# Substitutions in a minibinder against an Acinetobacter DUF4376 protein

The target is a DUF4376 domain-containing protein from Acinetobacter, and the sequence shown may be only one domain of it.

Target sequence: MLIKIEQPPKAEFSQVWCDYKDGVRLLIASSNKPSFNRALELNNMQAEQELQGAKAITDDTAEGSKLAFNRAISHLLLGWTGIDAEPNKPFEYSAKNAEILCTQTQESLEIATFVINKAFELEKDRTTKLAEEVGKSSDSTSNESTE

Starting design, a 94-residue minibinder: SEEEKEAREFLKYLLKTLEEAEEKGDYGAGSEADKELEDEFYKQMRRIKDYLRKNKYLQMLQQAMRLKFASNSDYERKLFVKFAIAIIEFLLSQ

The site is mostly helical. The target's Phe36, Leu40, Phe69, Ile116 and Phe120 supply hydrophobic surface, alongside polar residues such as Asn44, Glu50, Lys66 and Thr113. The binder meets it with helices 3 and 4. All structures and all judgments of binding here come from computation, not measurement.

Each variant is built on, and compared with, the best design so far, called the working design.

## Variant 1: Ala86 to Thr

The binder's Ala86, in helix 4, only grazes the target's Asn117 and Phe120. In comparison to the working design, the Thr variant shows no change in predicted affinity. Thr packs against both residues and hydrogen-bonds to Asn117, but a new bond may merely replace one made with water. Ala stays.

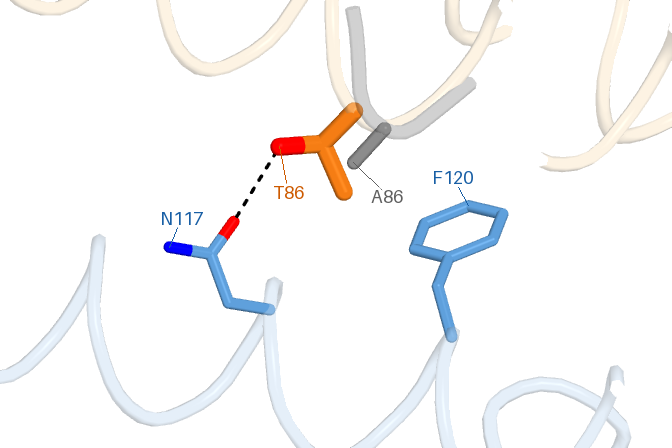
Ala86 to Thr beside Asn117 and Phe120, with the old side chain gray, the new one orange and target residues blue. The close-ups each come from a single predicted structure, whose polar contacts are dashed; the text counts only contacts that most of the models share.

## Variant 2: Met60 to Leu and Tyr75 to Glu

The binder's Met60, in helix 3, rests against the target's Phe36, Leu40, Phe69 and Ile116. Tyr75, in helix 4, lies on the target's Leu109 and Glu110, hydrogen-bonding to the latter. The model suggests that the pair does not affect recognition. Leu keeps Leu40 and Phe69 and reaches Phe120, while Glu makes no lasting contact. The effects could be small or could cancel, and neither substitution is kept.

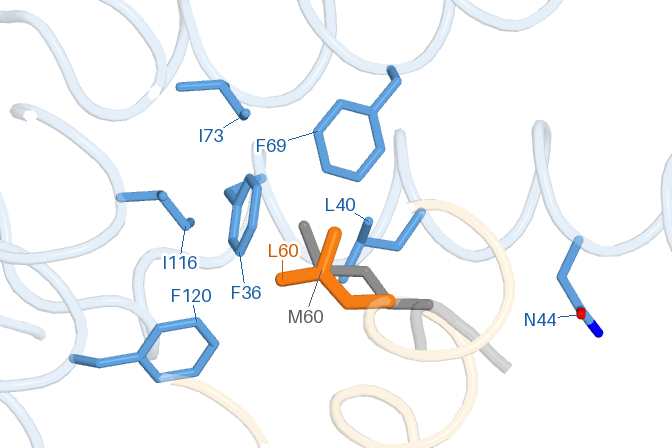
Met60 to Leu among the target's Phe36, Leu40, Phe69, Ile116 and Phe120.

## Variant 3: Tyr75 to Ala

This substitution removes the binder's ring from the target's Leu109 and Glu110. It is expected to leave the complex about as stable as before. Ala has no steady partner, so the tyrosine's packing and hydrogen bond appear dispensable. With nothing gained, Tyr remains.

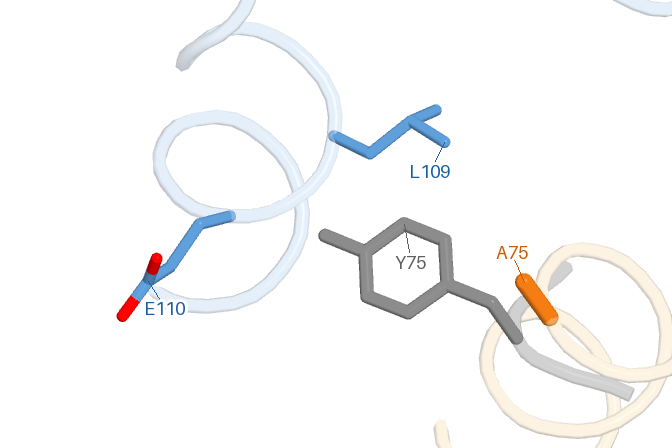
Tyr75 to Ala near the target's Leu109 and Glu110.

## Variant 4: Met60 to Leu

Here the binder's Met60, which touches the target's Phe36, Leu40, Phe69 and Ile116, changes alone. With Leu, the modelled complex seems just as tightly bound. Leu again trades Phe36 and Ile116 for Phe120, suggesting that an aliphatic side chain of similar size serves equally well. Met is retained.

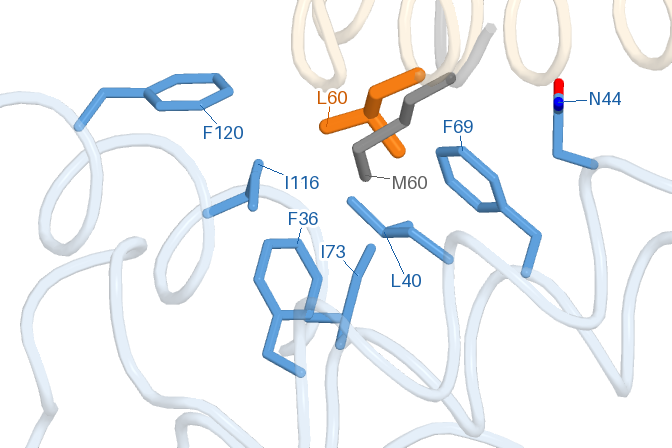
Met60 to Leu with the target's Phe36, Leu40, Phe69, Ile116 and Phe120.

## Variant 5: Leu79 to Glu and Ser93 to His

In binder helix 4, Leu79 packs against the target's Leu109 and Thr113, and Ser93 just brushes its Lys124. Relative to the working design, the variant shows a large gain in predicted affinity. Glu still touches Leu109 and now hydrogen-bonds to Thr113, while His lies against Lys124. A better polar match and a longer interface may both contribute, but this variant cannot separate them. Both substitutions enter the working design.

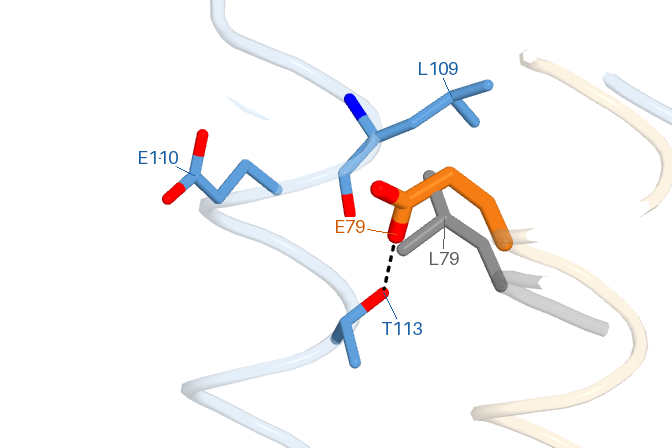
Leu79 to Glu beside the target's Leu109, Glu110 and Thr113.

## Variant 6: Met60 to Phe

The binder's Met60 still sits among the target's Phe36, Leu40, Phe69 and Ile116. The model suggests that Phe hinders recognition. The ring contacts Leu40, Phe69 and Ile73, and elsewhere the binder's Glu79 comes near the like-charged target Glu110. A rigid ring may fit this patch less well than Met or Leu, and Met stays.

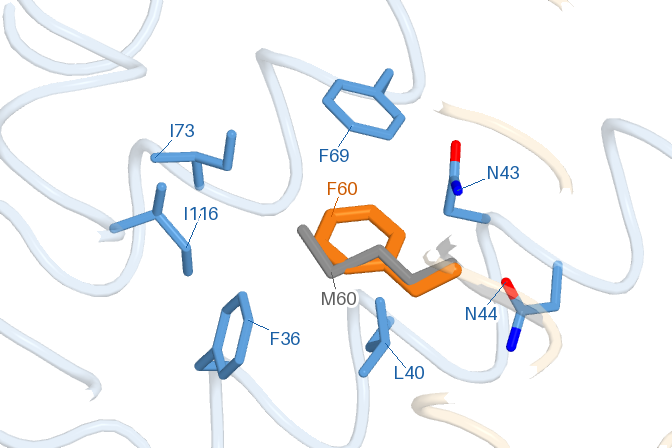
Met60 to Phe among the target's Phe36, Leu40, Phe69, Ile73 and Ile116.

## Variant 7: Gln63 to Asn

The binder's Gln63, in helix 3, packs against the target's Asn43, Ala47 and Phe69, and hydrogen-bonds to Asn44 and the Asn43 backbone. Shortening it to Asn is expected to strengthen the complex. Asn keeps only Ala47 and Phe69, but the binder's Tyr42 and Gln62 now reach the target's Leu51, and the Met60 backbone bonds to the target's Asn44. The shorter amide may let helix 3 settle more favorably. Asn is carried forward.

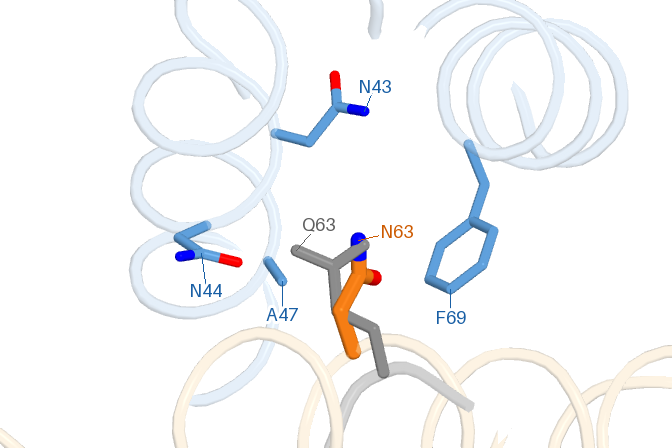
Gln63 to Asn near the target's Asn43, Asn44, Ala47 and Phe69.

## Variant 8: Asn63 to Leu and Ser71 to Trp

The binder's Asn63 touches the target's Ala47 and Phe69, while Ser71, in a loop, skims the target's Lys66. With both substitutions, the modelled complex seems far more loosely bound. Leu adds contact with the target's Asn43, and Trp meets its Ala62 and Glu63. However, the Met60 backbone bond and the Gln62 contact gained in variant 7 disappear. Either substitution could be displacing helix 3, and neither is kept.

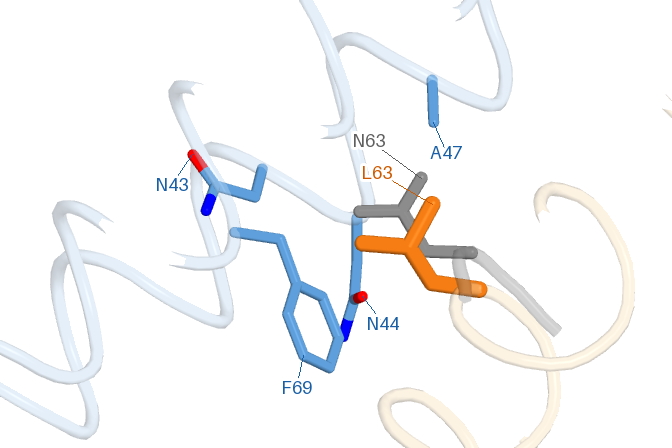
Asn63 to Leu near the target's Asn43, Asn44, Ala47 and Phe69.

## Variant 9: Met60 to Phe, with Asn63 present

The binder's Met60 now packs against the target's Phe36, Leu40 and Phe69, with its backbone bonded to Asn44. Compared with the working design, the Phe variant shows a loss of predicted affinity. Phe preserves all these contacts, so they do not explain the result, though the repeated loss is consistent with a poorly fitting ring. Met remains.

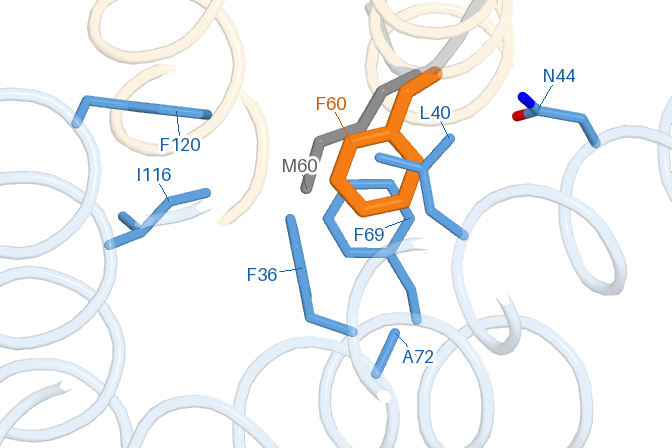
Met60 to Phe with the target's Phe36, Leu40, Asn44 and Phe69.

## Variant 10: Arg66 to Ile

The binder's Arg66, in helix 3, lies along the target's Ala47 and Leu51 and forms a salt bridge with Glu50. The model suggests that Ile severely hinders recognition. Ile manages only a glancing contact with the target's Ile57. Arginine offers both a long stem for packing and a positive tip, and losing them probably accounts for the drop. Arg stays.

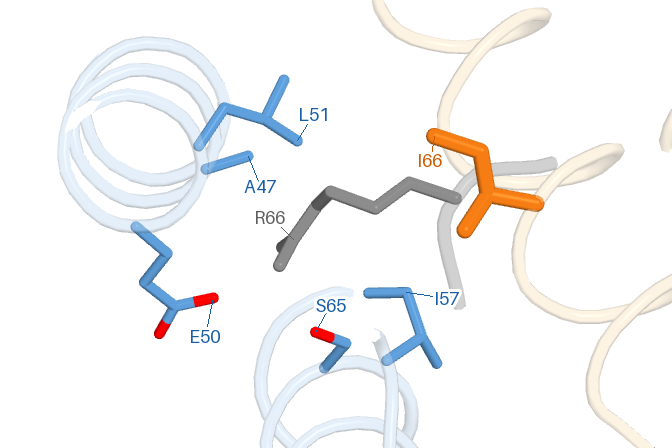
Arg66 to Ile near the target's Ala47, Glu50, Leu51 and Ile57.

## Variant 11: Ser71 to Arg and Phe83 to Ser

The binder's Ser71 is barely within reach of the target's Lys66, whereas Phe83, in helix 4, packs against the target's Phe69, Asn70, Ile73 and Ala112. The pair is expected to leave the strength of the complex unchanged. Arg finds no stable partner, and Ser83 touches only Phe69. The ring may be inessential, although a new salt bridge from the binder's Arg53 to the target's Glu48 could mask a loss. Neither substitution is adopted.

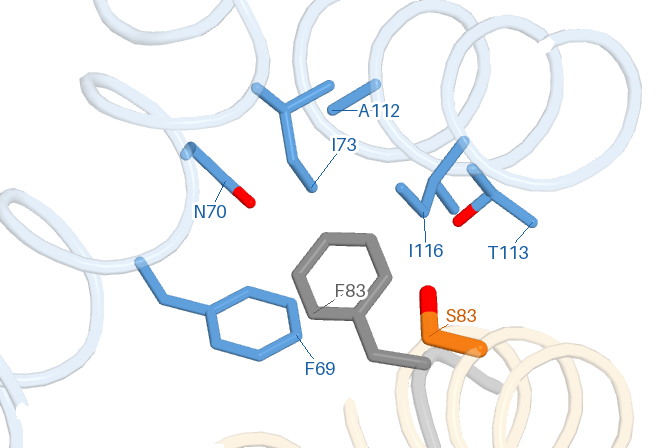
Phe83 to Ser among the target's Phe69, Asn70, Ile73 and Ala112.

## Variant 12: Glu79 to Asn

In the working design, Glu79 hydrogen-bonds to the target's Asn70 and touches its Leu109. With Asn, the modelled complex seems as tightly bound as before. Only the Leu109 contact survives, so neither the negative charge nor that hydrogen bond appears necessary. Glu is retained.

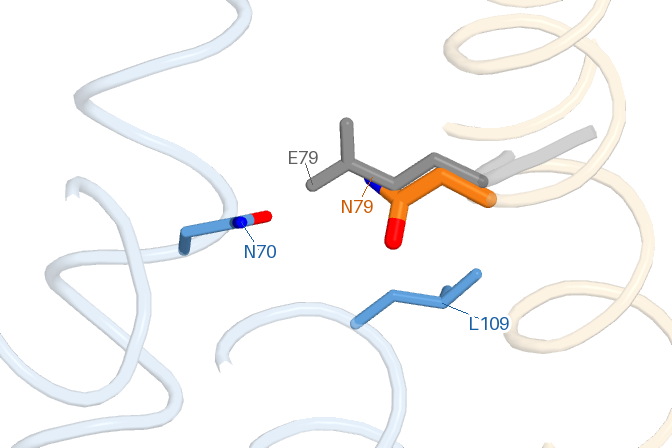
Glu79 to Asn beside the target's Asn70 and Leu109.

## Variant 13: Glu79 to Leu

This substitution restores the starting residue in place of the binder's Glu79, which contacts the target's Asn70 and Leu109. Against the working design, it shows a loss of predicted affinity. Leu touches Leu109, as Asn does, but the binder's Lys78 and Lys82 lose contact with that residue. Since Glu and Asn both fare better, the position probably favors polarity, which would account for some of the gain in variant 5. Glu stays.

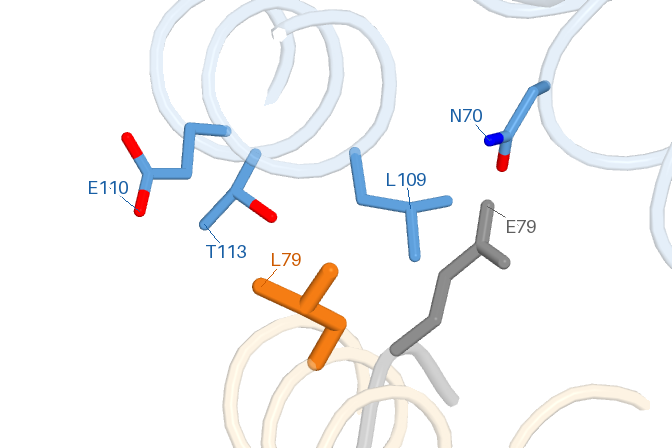
Glu79 to Leu near the target's Asn70, Leu109, Glu110 and Thr113.

## Variant 14: Met60 to Val and Glu89 to Lys

The binder's Met60 packs against the target's Phe36, Leu40 and Phe69, while Glu89, in helix 4, scarcely meets the target's Asn117. The model suggests that the pair greatly hinders recognition. It cannot place the binder reliably, so new contacts are unknown. Val may be too short for the hydrophobic patch, but the charge reversal could also be responsible. Both are discarded.

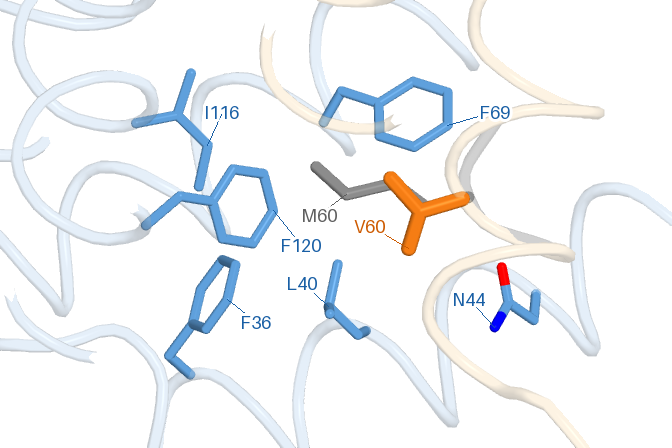
Met60 to Val with the target's Phe36, Leu40, Asn44 and Phe69.

## Variant 15: Lys78 to Asp

The binder's Lys78, in helix 4, leans on the target's Leu109. Asp is expected to leave the complex about as strong. It makes no persistent contact, and tolerance of the opposite charge suggests a peripheral position. Lys remains.

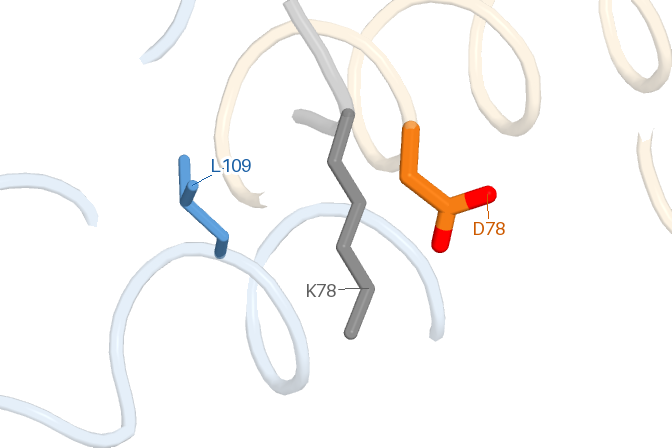
Lys78 to Asp near the target's Leu109.

## Variant 16: Phe83 to Ile

The binder's Phe83 sits against the target's Phe69, Asn70, Ile73 and Ala112. With Ile, the modelled complex seems more tightly bound. Ile keeps Phe69 and packs against Thr113 and Ile116, while the binder's Met60 reaches Ile73. A compact branched side chain may fit better than the ring while supplying packing that Ser cannot. Ile joins the working design.

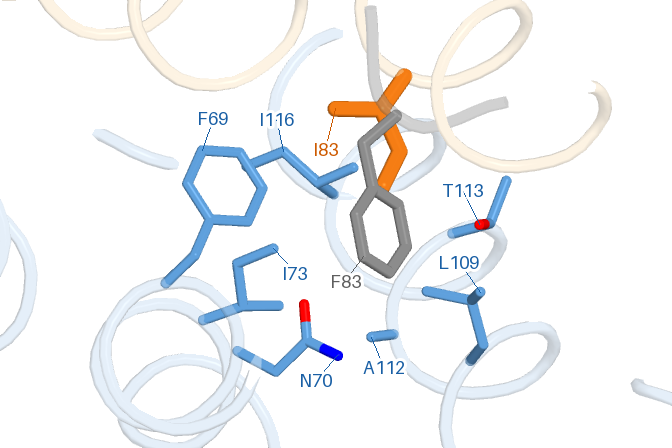
Phe83 to Ile among the target's Phe69, Ile73, Thr113 and Ile116.

## Variant 17: Phe80 to Asn and Ala86 to Tyr

In binder helix 4, Phe80 contacts the target's Lys66, Phe69 and Leu109, and Ala86 now rests on the target's Asn117. In comparison to the working design, the variant shows a large loss of predicted affinity. No dependable bound structure emerges. Lost hydrophobic packing at 80, crowding at 86, or both could be the cause. Neither substitution is kept.

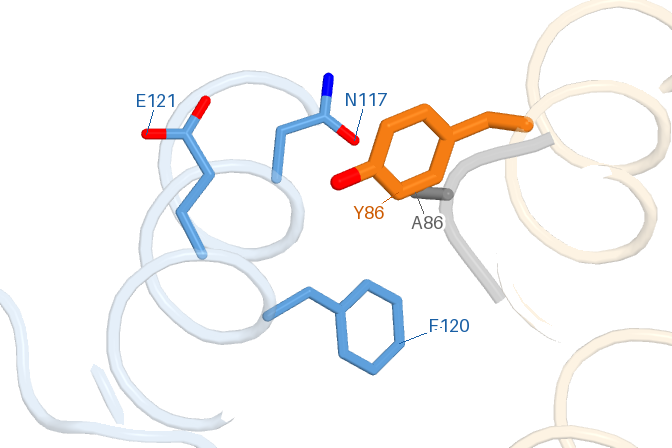
Ala86 to Tyr near the target's Asn117, Phe120 and Glu121.

## Variant 18: Phe80 to Ile and Ala86 to Phe

The same binder residues change: Phe80, against the target's Lys66, Phe69 and Leu109, and Ala86, against its Asn117. The model suggests that this pair strongly hinders recognition, and the binder's placement is again uncertain. Keeping 80 hydrophobic is not enough here. Both pairs remove a ring at 80 and add one at 86, so the cause remains unresolved. Phe80 and Ala86 stay.

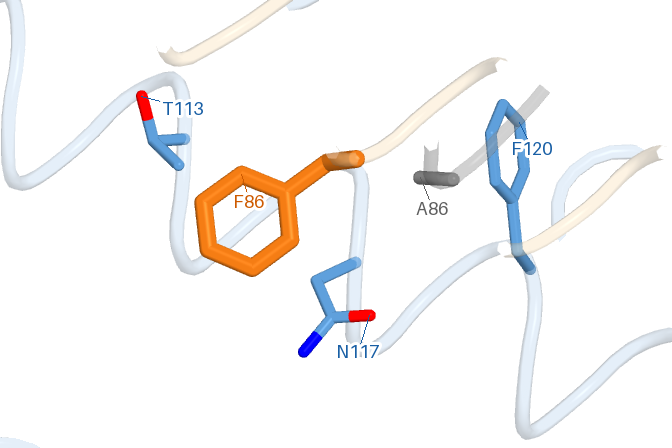
Ala86 to Phe near the target's Thr113, Asn117 and Phe120.

## The resulting design

The best design overall is variant 16, carrying Gln63 to Asn, Leu79 to Glu, Phe83 to Ile and Ser93 to His. It is predicted to bind far better than the starting design, with a confidently modelled interface.

Final sequence: SEEEKEAREFLKYLLKTLEEAEEKGDYGAGSEADKELEDEFYKQMRRIKDYLRKNKYLQMLQNAMRLKFASNSDYERKEFVKIAIAIIEFLLHQ

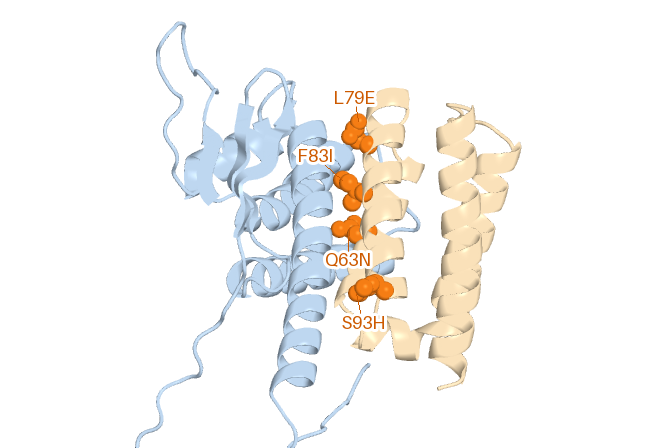
The whole final complex, with the target pale blue, the binder pale orange and side chains that differ from the start as orange spheres.

## What the target wants from a binder

The predictions favor medium-sized aliphatic side chains against the target's Phe69 and its hydrophobic neighbors: Met or Leu at binder position 60, and Ile at 83. The binder's Ala64, Leu67 and Phe80 also pack against Phe69, while Tyr57, Ile87 and Phe90 cover the target's Phe120, although none of these is varied alone.

Around that core, the predictions favor Arg66 to pair with the target's Glu50, a short amide at 63, and Glu or Asn at 79. His93 against the target's Lys124 belongs to a favorable pair, but its own contribution is unknown. Binder positions 75 and 78 appear tolerant, and 86 accepts Ala or Thr.

The substitutions to avoid are Phe at 60, Ile at 66 and Leu at 79. The predictions also disfavor Leu63 with Trp71, Val60 with Lys89, and replacing Phe80 while placing an aromatic residue at 86, each only as a pair.